The target is a VOC domain-containing protein from Methanobacteriaceae.

Target sequence: MKIKYNTMIVKNMDESLKFYTETLDFEIDSQYDLPQAKIILLKGEGDAMIELIQNKVHETGLYSIGMDVEDMNAEVEKLKSRGIEFVMEPVDINAGSMALFKDPNGVNIVLVKHS

Starting binder sequence: GRVSKKELLRRLFEVNEELGLFFVMFFREDVPQDAEFPEDLVEEVLEALSRAPREGPRPAFRAMGKLAGLGPGFQDKAAKAFADVYVDEVRRRQ

The predicted pose of the binder on its target:
């Protein structure tokens, strides 16, 4: 599987954005500045992206990791044989299918298979 | 009118930050960055959210599936799955 999105809840968007864009040379891919939340998607050299979200509801830290898989059924069977309990079994979406489980720290692991 | 993806996110986060985060996490793949939505479908989501304390969040997730352009089968199955995840997450935080 390939990491696609890393979503982090941040305390101060201005500080985090300065760090990733000025210190680490990431580029802004897209952004939403909403009254209740700020959302910034960052890209580096690879396909994987960092997503920063500032809101008032969640503690700071890694919220979710989105991963692309080539074969959802094979990946799900393998993960189940290794003891993973899925929070959401595969469901169909227009782009393909999606599943969800938690890592040991409660981070959301989102699997996506594209059609 | 038409509602932009940015304005939809704004309305979702205004009503319920968990639904805003769930839209980002689950519907990102089916909703392009330049998507626009019919105002009446957005109002359907907001109306379902106003009833969620009494009726649960499942109708709101069904309506969001319509916004993502998902067919009737997705609306029922995925809406149930997403609503179940949402309810479990809210309970764990209480």
């Amino acid at each position: 599987m390939k990491i696609k999105y890393n979503t982090m809840i941040v305390k101060n968007m201005d500080e985090s954005l300065k760090f990733y864009t000025e210190t680490l040379d990431f580029e802004i891919d897209s952004q939403y500045d909403l009254p209740q939340a700020k959302i910034i998607l960052l890209k580096g050299e690879g396909d994987a992206m960092i997503e920063l979200i500032q809101n008032k509801v969640h503690e700071t830290g890694l919220y979710s990791i989105g991963m692309d898989v080539e074969d959802m059924n094979a990946e799900v069977e393998k993960l189940k044989s290794r003891g993973i309990e899925f929070v959401m079994e595969p469901v169909d979406i227009n782009a393909g299918s999606m599943a969800l489980f938690k890592d040991p720290n409660g981070v959301n692991i989102v699997l996506v298979k594209h059609s | 009118g038409r509602v932009s993806k940015k304005e939809l996110l704004r309305r979702l986060f205004e009503v319920n930050e968990e639904l805003g985060l769930f839209f980002v996490m689950f519907f990102r793949e089916d909703v392009p960055q330049d998507a626009e939505f019919p105002e009446d479908l957005v109002e359907e989501v907001l109306e379902a959210l106003s009833r969620a304390p009494r009726e649960g969040p499942r109708p709101a997730f069904r309506a969001m599936g319509k916004l993502a352009g998902l067919g009737p089968g997705f609306q029922d199955k995925a809406a149930k799955a997403f609503a179940d995840v949402y309810v479990d997450e809210v309970r764990r935080r209480q």

All structures and binding changes described here are computed predictions, not laboratory measurements.

## Step 1: positions 9 and 13

The binder replacements L9→M and F13→Y are predicted to diminish binding greatly. In the parent sequence, these first-helix residues form a hydrophobic patch, with L9 against target Y32 and F13 against target L34, A37 and I39. The variant cannot be placed reliably, so the cause is unresolved.

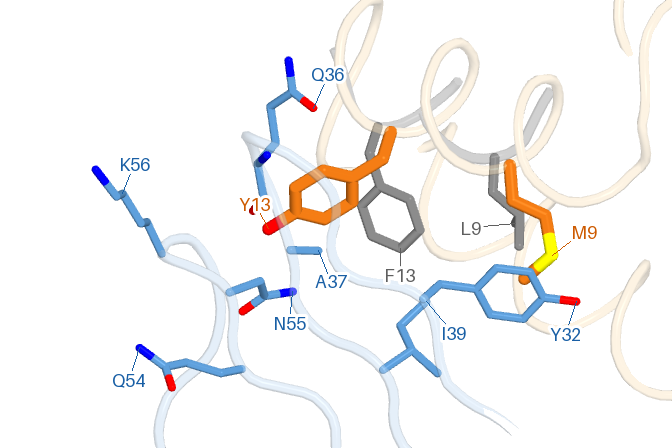
L9→M and F13→Y overlaid on the parent pose near target Y32, A37 and I39, with old side chains gray, new ones orange and target residues blue. Throughout, dashed lines are the polar contacts of just the one model drawn; the text follows the consensus of the predictions, so the two can differ.

## Step 2: positions 18 and 26

E18→H with F26→L is predicted to be harmless but no improvement, and is not kept. In the second helix, histidine preserves the hydrogen bond to target H58 and adds packing against target V57. The smaller leucine gives up target M88 and L100 and only grazes M98. Gain and loss may cancel.

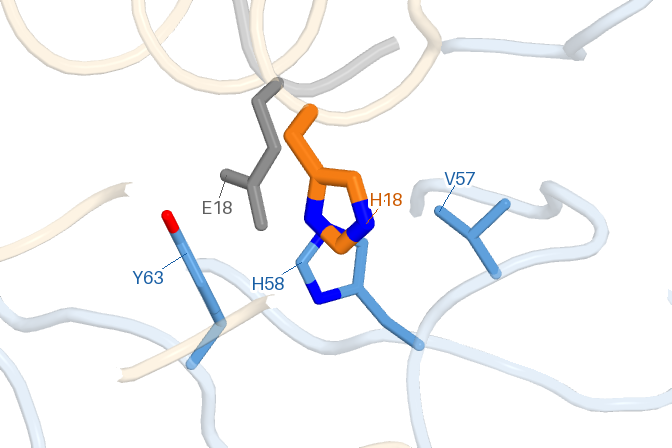
E18→H beside target V57, H58 and Y63.

## Step 3: positions 28 and 81

A large drop in binding is predicted for R28→A with A81→P. Binder R28 had rested on target Y5 and formed a salt bridge with target E51, while binder A81 touched target M88. The new pose is uncertain, but alanine cannot form that bridge, and proline may distort the fifth helix.

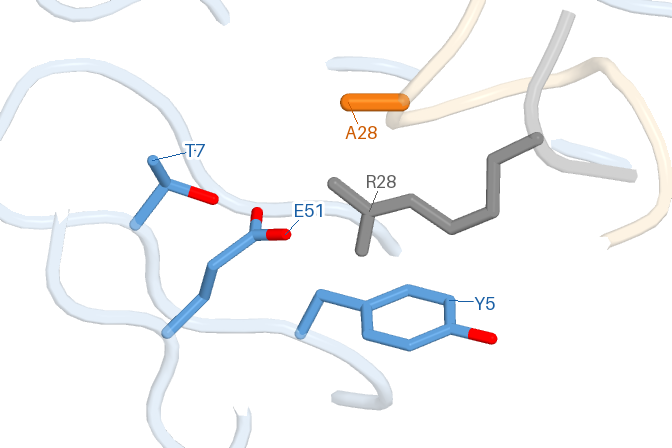
R28→A overlaid on the parent pose near target Y5, T7 and E51.

## Step 4: positions 29 and 82

E29→R and F82→L leave predicted binding about unchanged, and the parent sequence stays. The binder shifts, and position 29 trades target V112 and H114 for packing on Y5, a hydrogen bond to T7 and a salt bridge with E51. These may offset the loss at position 82, where leucine no longer packs against target M88 and V91.

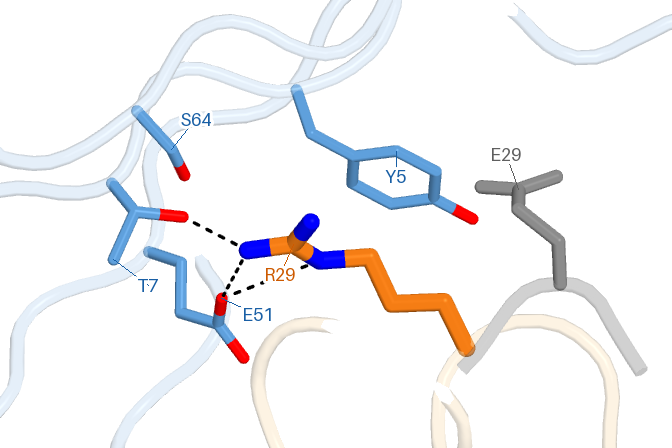
E29→R near target Y5, T7 and E51, with the old binder overlaid on the new pose.

## Step 5: positions 18 and 24

Combining E18→Q with V24→G is predicted to be very harmful. Binder E18 had hydrogen-bonded to target H58, and V24 lay just within reach of target I39, E51 and I53. No dependable pose emerges, though glycine could plausibly loosen the second helix.

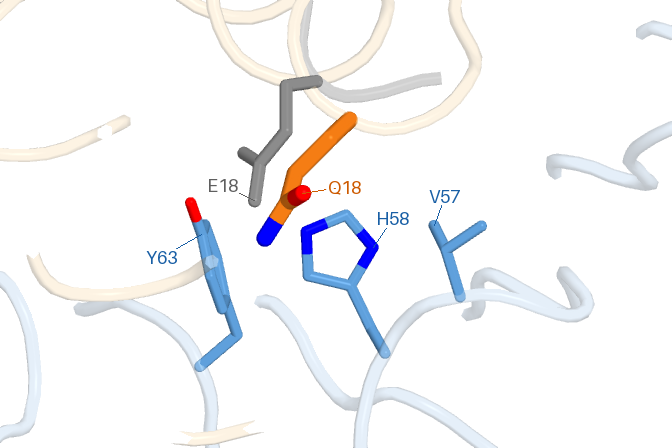
E18→Q near target V57, H58 and Y63.

## Step 6: positions 28 and 82

R28→M with F82→Y is predicted to diminish binding. Methionine lacks the charge to pair with target E51, and tyrosine adds a hydroxyl to a ring that had faced the nonpolar target M88 and V91. Either could matter, but the binder's placement is too uncertain to tell.

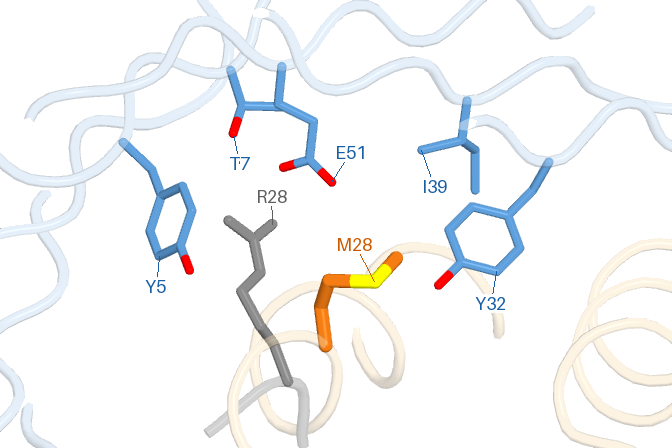
R28→M near target Y5, T7 and E51.

## Step 7: positions 24 and 70

V24→H and L70→F are predicted to boost binding, and the variant becomes the parent sequence. Where valine made only glancing contact, histidine packs against target Y32 and I39 and hydrogen-bonds to target E51. A polar ring seems well suited to this mix of hydrophobic and acidic neighbours. In a binder loop, F70 keeps contact with target I93 but not N94. The separate contributions are unknown.

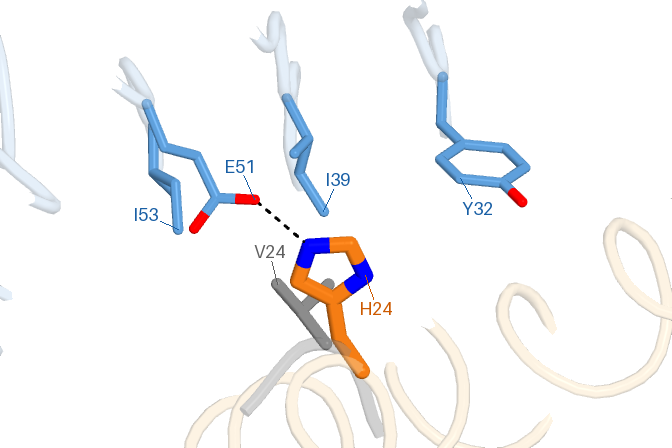
V24→H among target Y32, I39, E51 and I53.

## Step 8: positions 22 and 77

The pair F22→T and K77→F is predicted to be strongly harmful. Binder K77 had lain along target E89, P90 and V91, donating a hydrogen bond to the P90 backbone that a phenyl ring cannot supply. Binder F22 only brushed target M88 and may instead support the binder's fold. Without a reliable pose, both explanations are tentative.

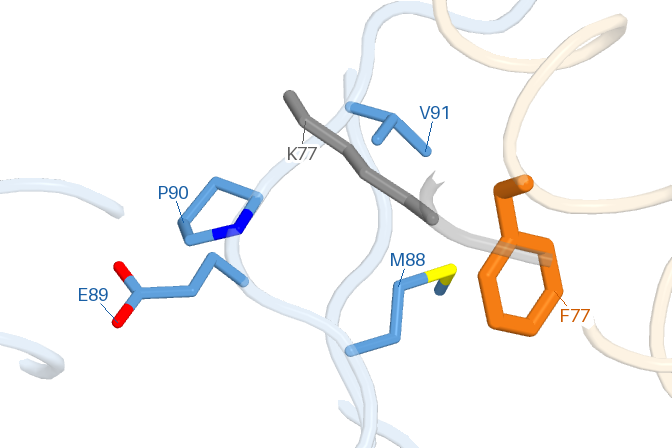
K77→F near target M88, E89, P90 and V91.

## Step 9: positions 18 and 29

Predicted binding falls with E18→D and E29→K. The shorter aspartate still hydrogen-bonds to target H58, but no longer to Y63. Reversing the charge at position 29 removes a salt bridge with target K4 and hydrogen bonds to target Y5 and H114, and neighbouring binder D30 loses target I93 and N94. Unlike the earlier arginine, lysine finds no compensating bridge to target E51.

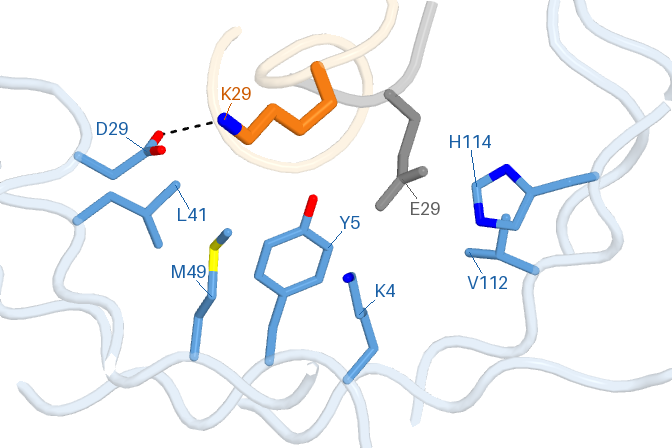
E29→K near target K4, Y5, V112 and H114.

## Step 10: positions 17 and 21

E17→P with L21→F is predicted to boost binding greatly, and both are carried forward. F21 meets the same target residues as leucine, I53, H58 and Y63, and its broad ring may fit this largely aromatic site more closely. Proline gives up glutamate's packing against target Q36 and V57, but may favor a useful backbone shape near the start of the second helix. The contacts alone do not explain so large a gain.

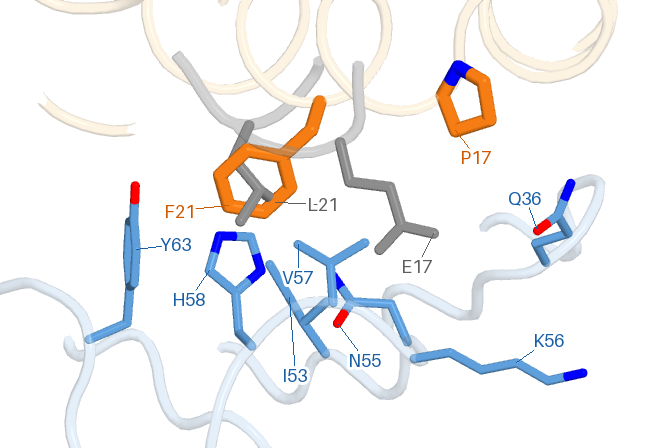
E17→P and L21→F near target Q36, I53, V57, H58 and Y63.

## Step 11: positions 6 and 17

K6→L and P17→L are predicted to weaken binding sharply. L17 reaches target Q36, N55 and V57, making more contact than proline did. However, position 6 loses its firm packing on target Y32, and binder F21 and M25 both lose target Y63. The added contact may come at the cost of how the second helix sits.

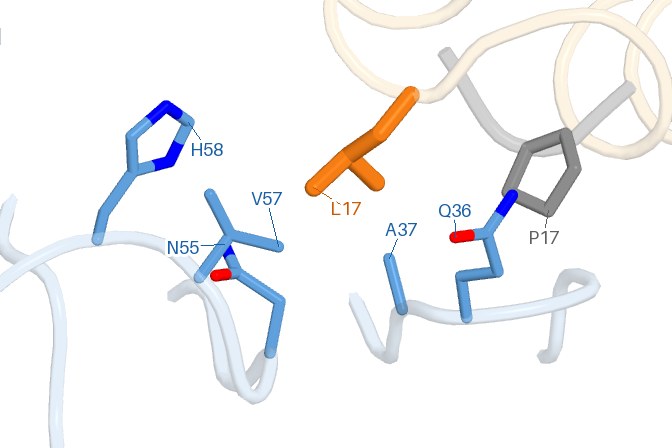
P17→L near target Q36, N55 and V57.

## Step 12: positions 81 and 82

Introducing A81→W and F82→W is predicted to be highly harmful. Both original residues packed against target M88 and V91, with F82 also reaching M98. Adjacent tryptophans may be too bulky for this patch, although there is no trustworthy pose to confirm crowding.

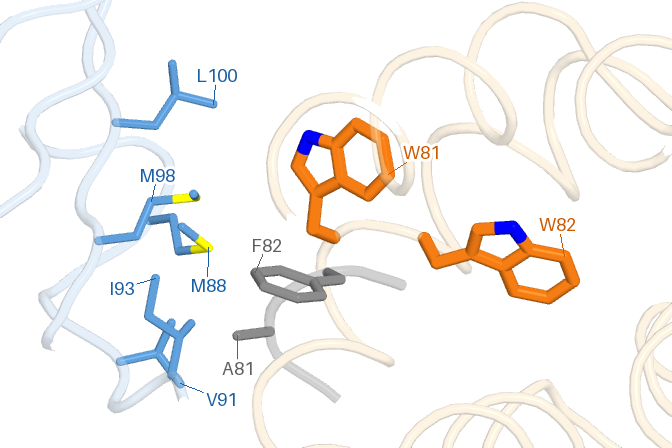
A81→W and F82→W overlaid on the parent pose near target M88, V91 and M98.

## Step 13: positions 33 and 81

Q33→P with A81→K is predicted to be harmless, offering no clear gain, and is not adopted. Binder loop position 33 only skims the target with either residue. K81 keeps the packing against target M88 and V91 and adds a hydrogen bond to the target P90 backbone, suggesting room for a long, flexible side chain.

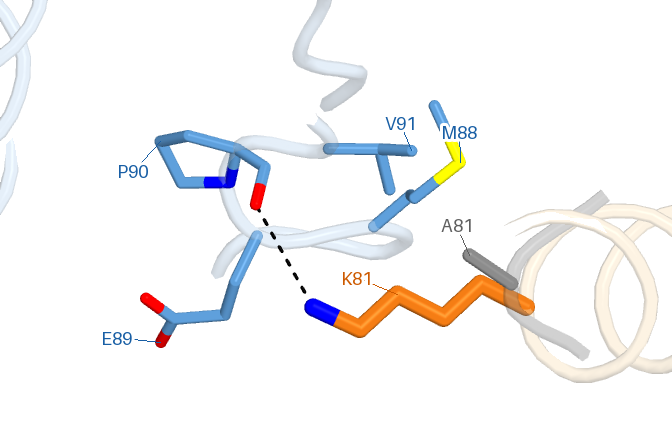
A81→K beside target M88, P90 and V91.

## Step 14: positions 13 and 28

A severe loss of binding is predicted for F13→S with R28→M. The small serine keeps target P35 but loses L34 and A37. Methionine makes no lasting target contact, giving up Y5 and the E51 salt bridge. Hydrophobic packing and charge pairing go together, so neither can take the blame alone.

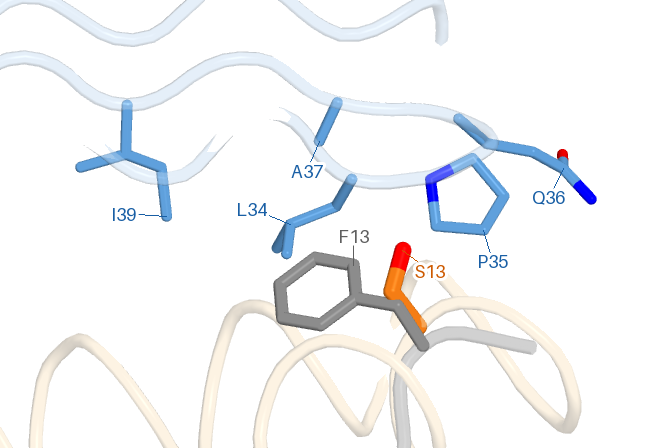
F13→S near target L34, P35 and A37.

## Step 15: positions 21 and 89

F21→Y and E89→M are predicted to diminish binding substantially. Tyrosine retains target I53 and Y63 but loses H58, perhaps because its hydroxyl fits poorly. In the fifth helix, binder E89 had hydrogen-bonded to target Y63, whereas methionine rests against target N108. Both replacements thus remove contacts from the same region.

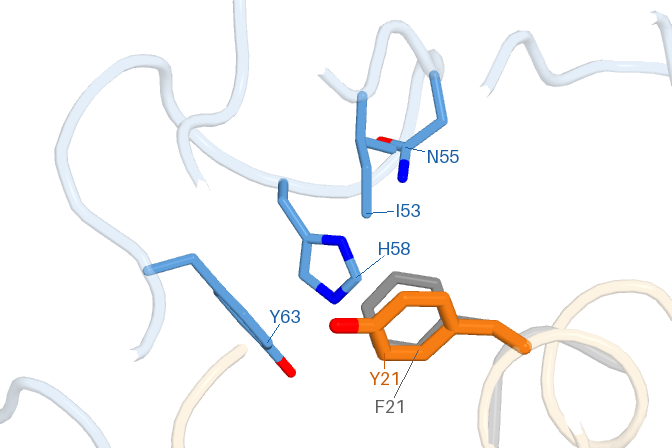
F21→Y near target I53, H58 and Y63.

## Step 16: positions 9 and 78

L9→V with A78→D is predicted to be very harmful. Valine keeps target Y32 and adds L34, while aspartate packs against target V91 where alanine only grazed D92. Binder F13 loses target P35, and binder G69 loses its backbone hydrogen bond to target N94. The contacts give no clear cause, though placing a charge against a nonpolar side chain may be costly.

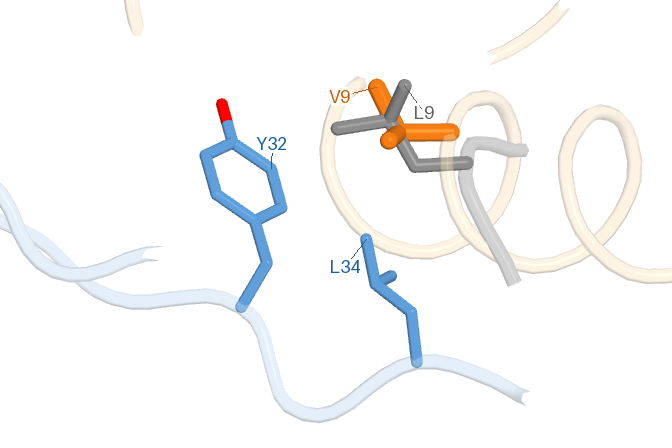
L9→V beside target Y32 and L34.

## Step 17: positions 9 and 74

L9→M and F74→D are predicted to be helpful, and both enter the parent sequence. The flexible methionine spans target Y32 and L34, and binder K5 now also meets Y32. D74 replaces packing against target D92 with a nearby like charge, which does not explain a gain. Methionine's reach may help, although valine touched the same residues in a much poorer variant. Its presence here also makes F13→Y the likelier liability in step 1.

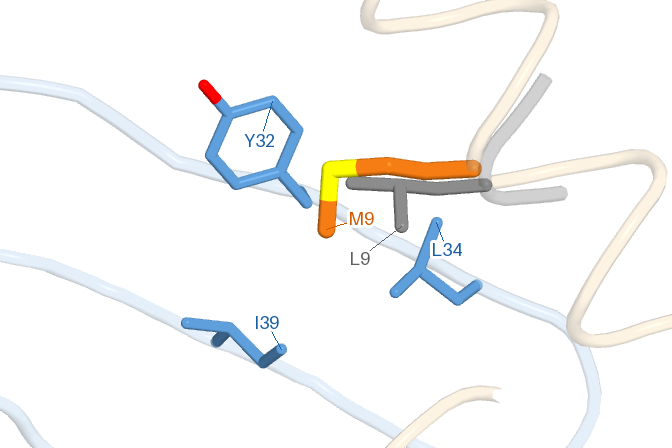
L9→M near target Y32, L34 and I39.

## Step 18: positions 6 and 28

With K6→Q and R28→E, binding is predicted to decline. Glutamine keeps target Y32 and adds a hydrogen bond to the target Q31 backbone. Glutamate, however, holds no stable contact with the target. Losing target Y5 and exchanging attraction to target E51 for possible repulsion probably outweigh the new bond.

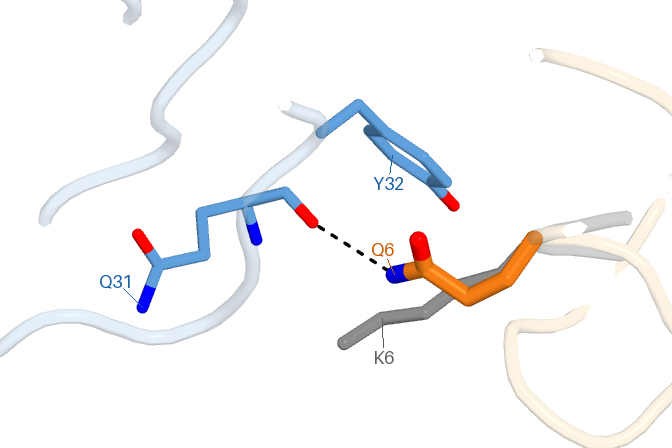
K6→Q beside target Q31 and Y32.

## Step 19: positions 28 and 29

R28→E with E29→L is predicted to diminish binding greatly. E28 hydrogen-bonds to target Y32, but the bridge to target E51 is gone. L29 packs against target Y5 and forfeits the K4 salt bridge and H114 hydrogen bond. Binder D30 also loses its hydrogen bonds to the target N94 and A95 backbone, so a whole polar network appears to unravel.

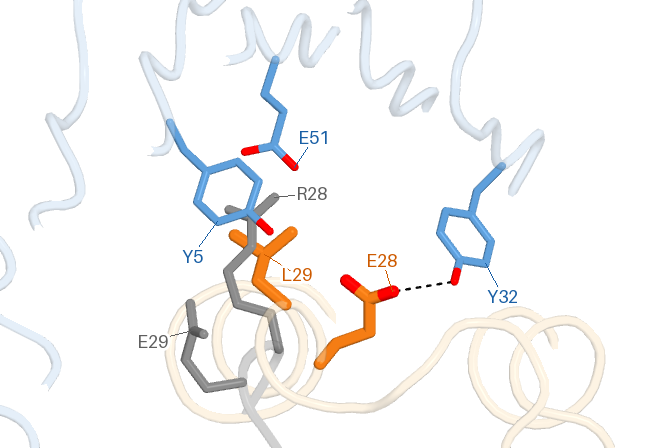
R28→E and E29→L near target Y5, Y32 and E51, with the old binder overlaid on the new pose.

## Final design and target preferences

The best design comes from step 17 and carries L9→M, E17→P, L21→F, V24→H, L70→F and F74→D. Its interface is modelled with confidence, and its predicted binding is far better than that of the starting binder.

Final binder sequence: GRVSKKELMRRLFEVNPELGFFFHMFFREDVPQDAEFPEDLVEEVLEALSRAPREGPRPAFRAMGKLAGFGPGDQDKAAKAFADVYVDEVRRRQ

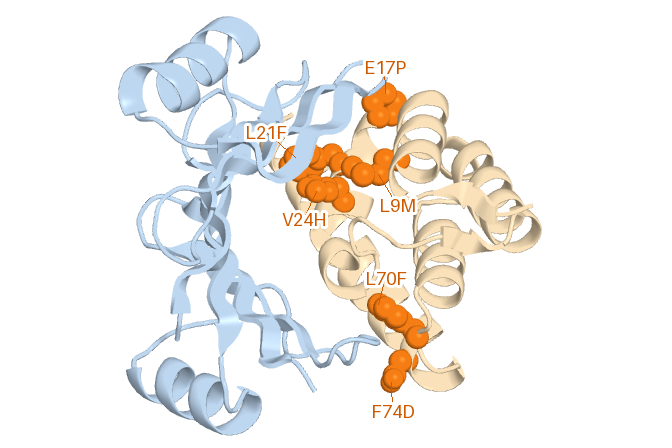
The final complex, with the target pale blue, the binder pale orange and side chains that differ from the start as orange spheres.

Because replacements came in pairs, individual preferences remain inferences. The predictions favor hydrophobic side chains at binder positions 9 and 13, with methionine and phenylalanine covering target Y32, L34, P35 and A37. They favor phenylalanine at position 21, against target I53, H58 and Y63, together with proline at 17. On the fifth helix, binder A81, F82 and V85 cover target M88, V91 and L100, while binder E89 hydrogen-bonds to target H58 and Y63.

The favored polar core pairs binder H24 and R28 with target E51, and every variant lacking R28 is predicted to bind worse. Binder E29 complements target K4 and H114, although arginine there is tolerated in a shifted pose. Binder D30 holds the target N94 and A95 backbone, beside the packing of binder F70.

The predictions argue against removing the positive charge at binder position 28, tyrosine at 13 or 21, serine at 13, glycine at 24, aspartate at 78, proline at 81, and paired tryptophans at 81 and 82. New contacts seem of little value when they displace those that already anchor the interface.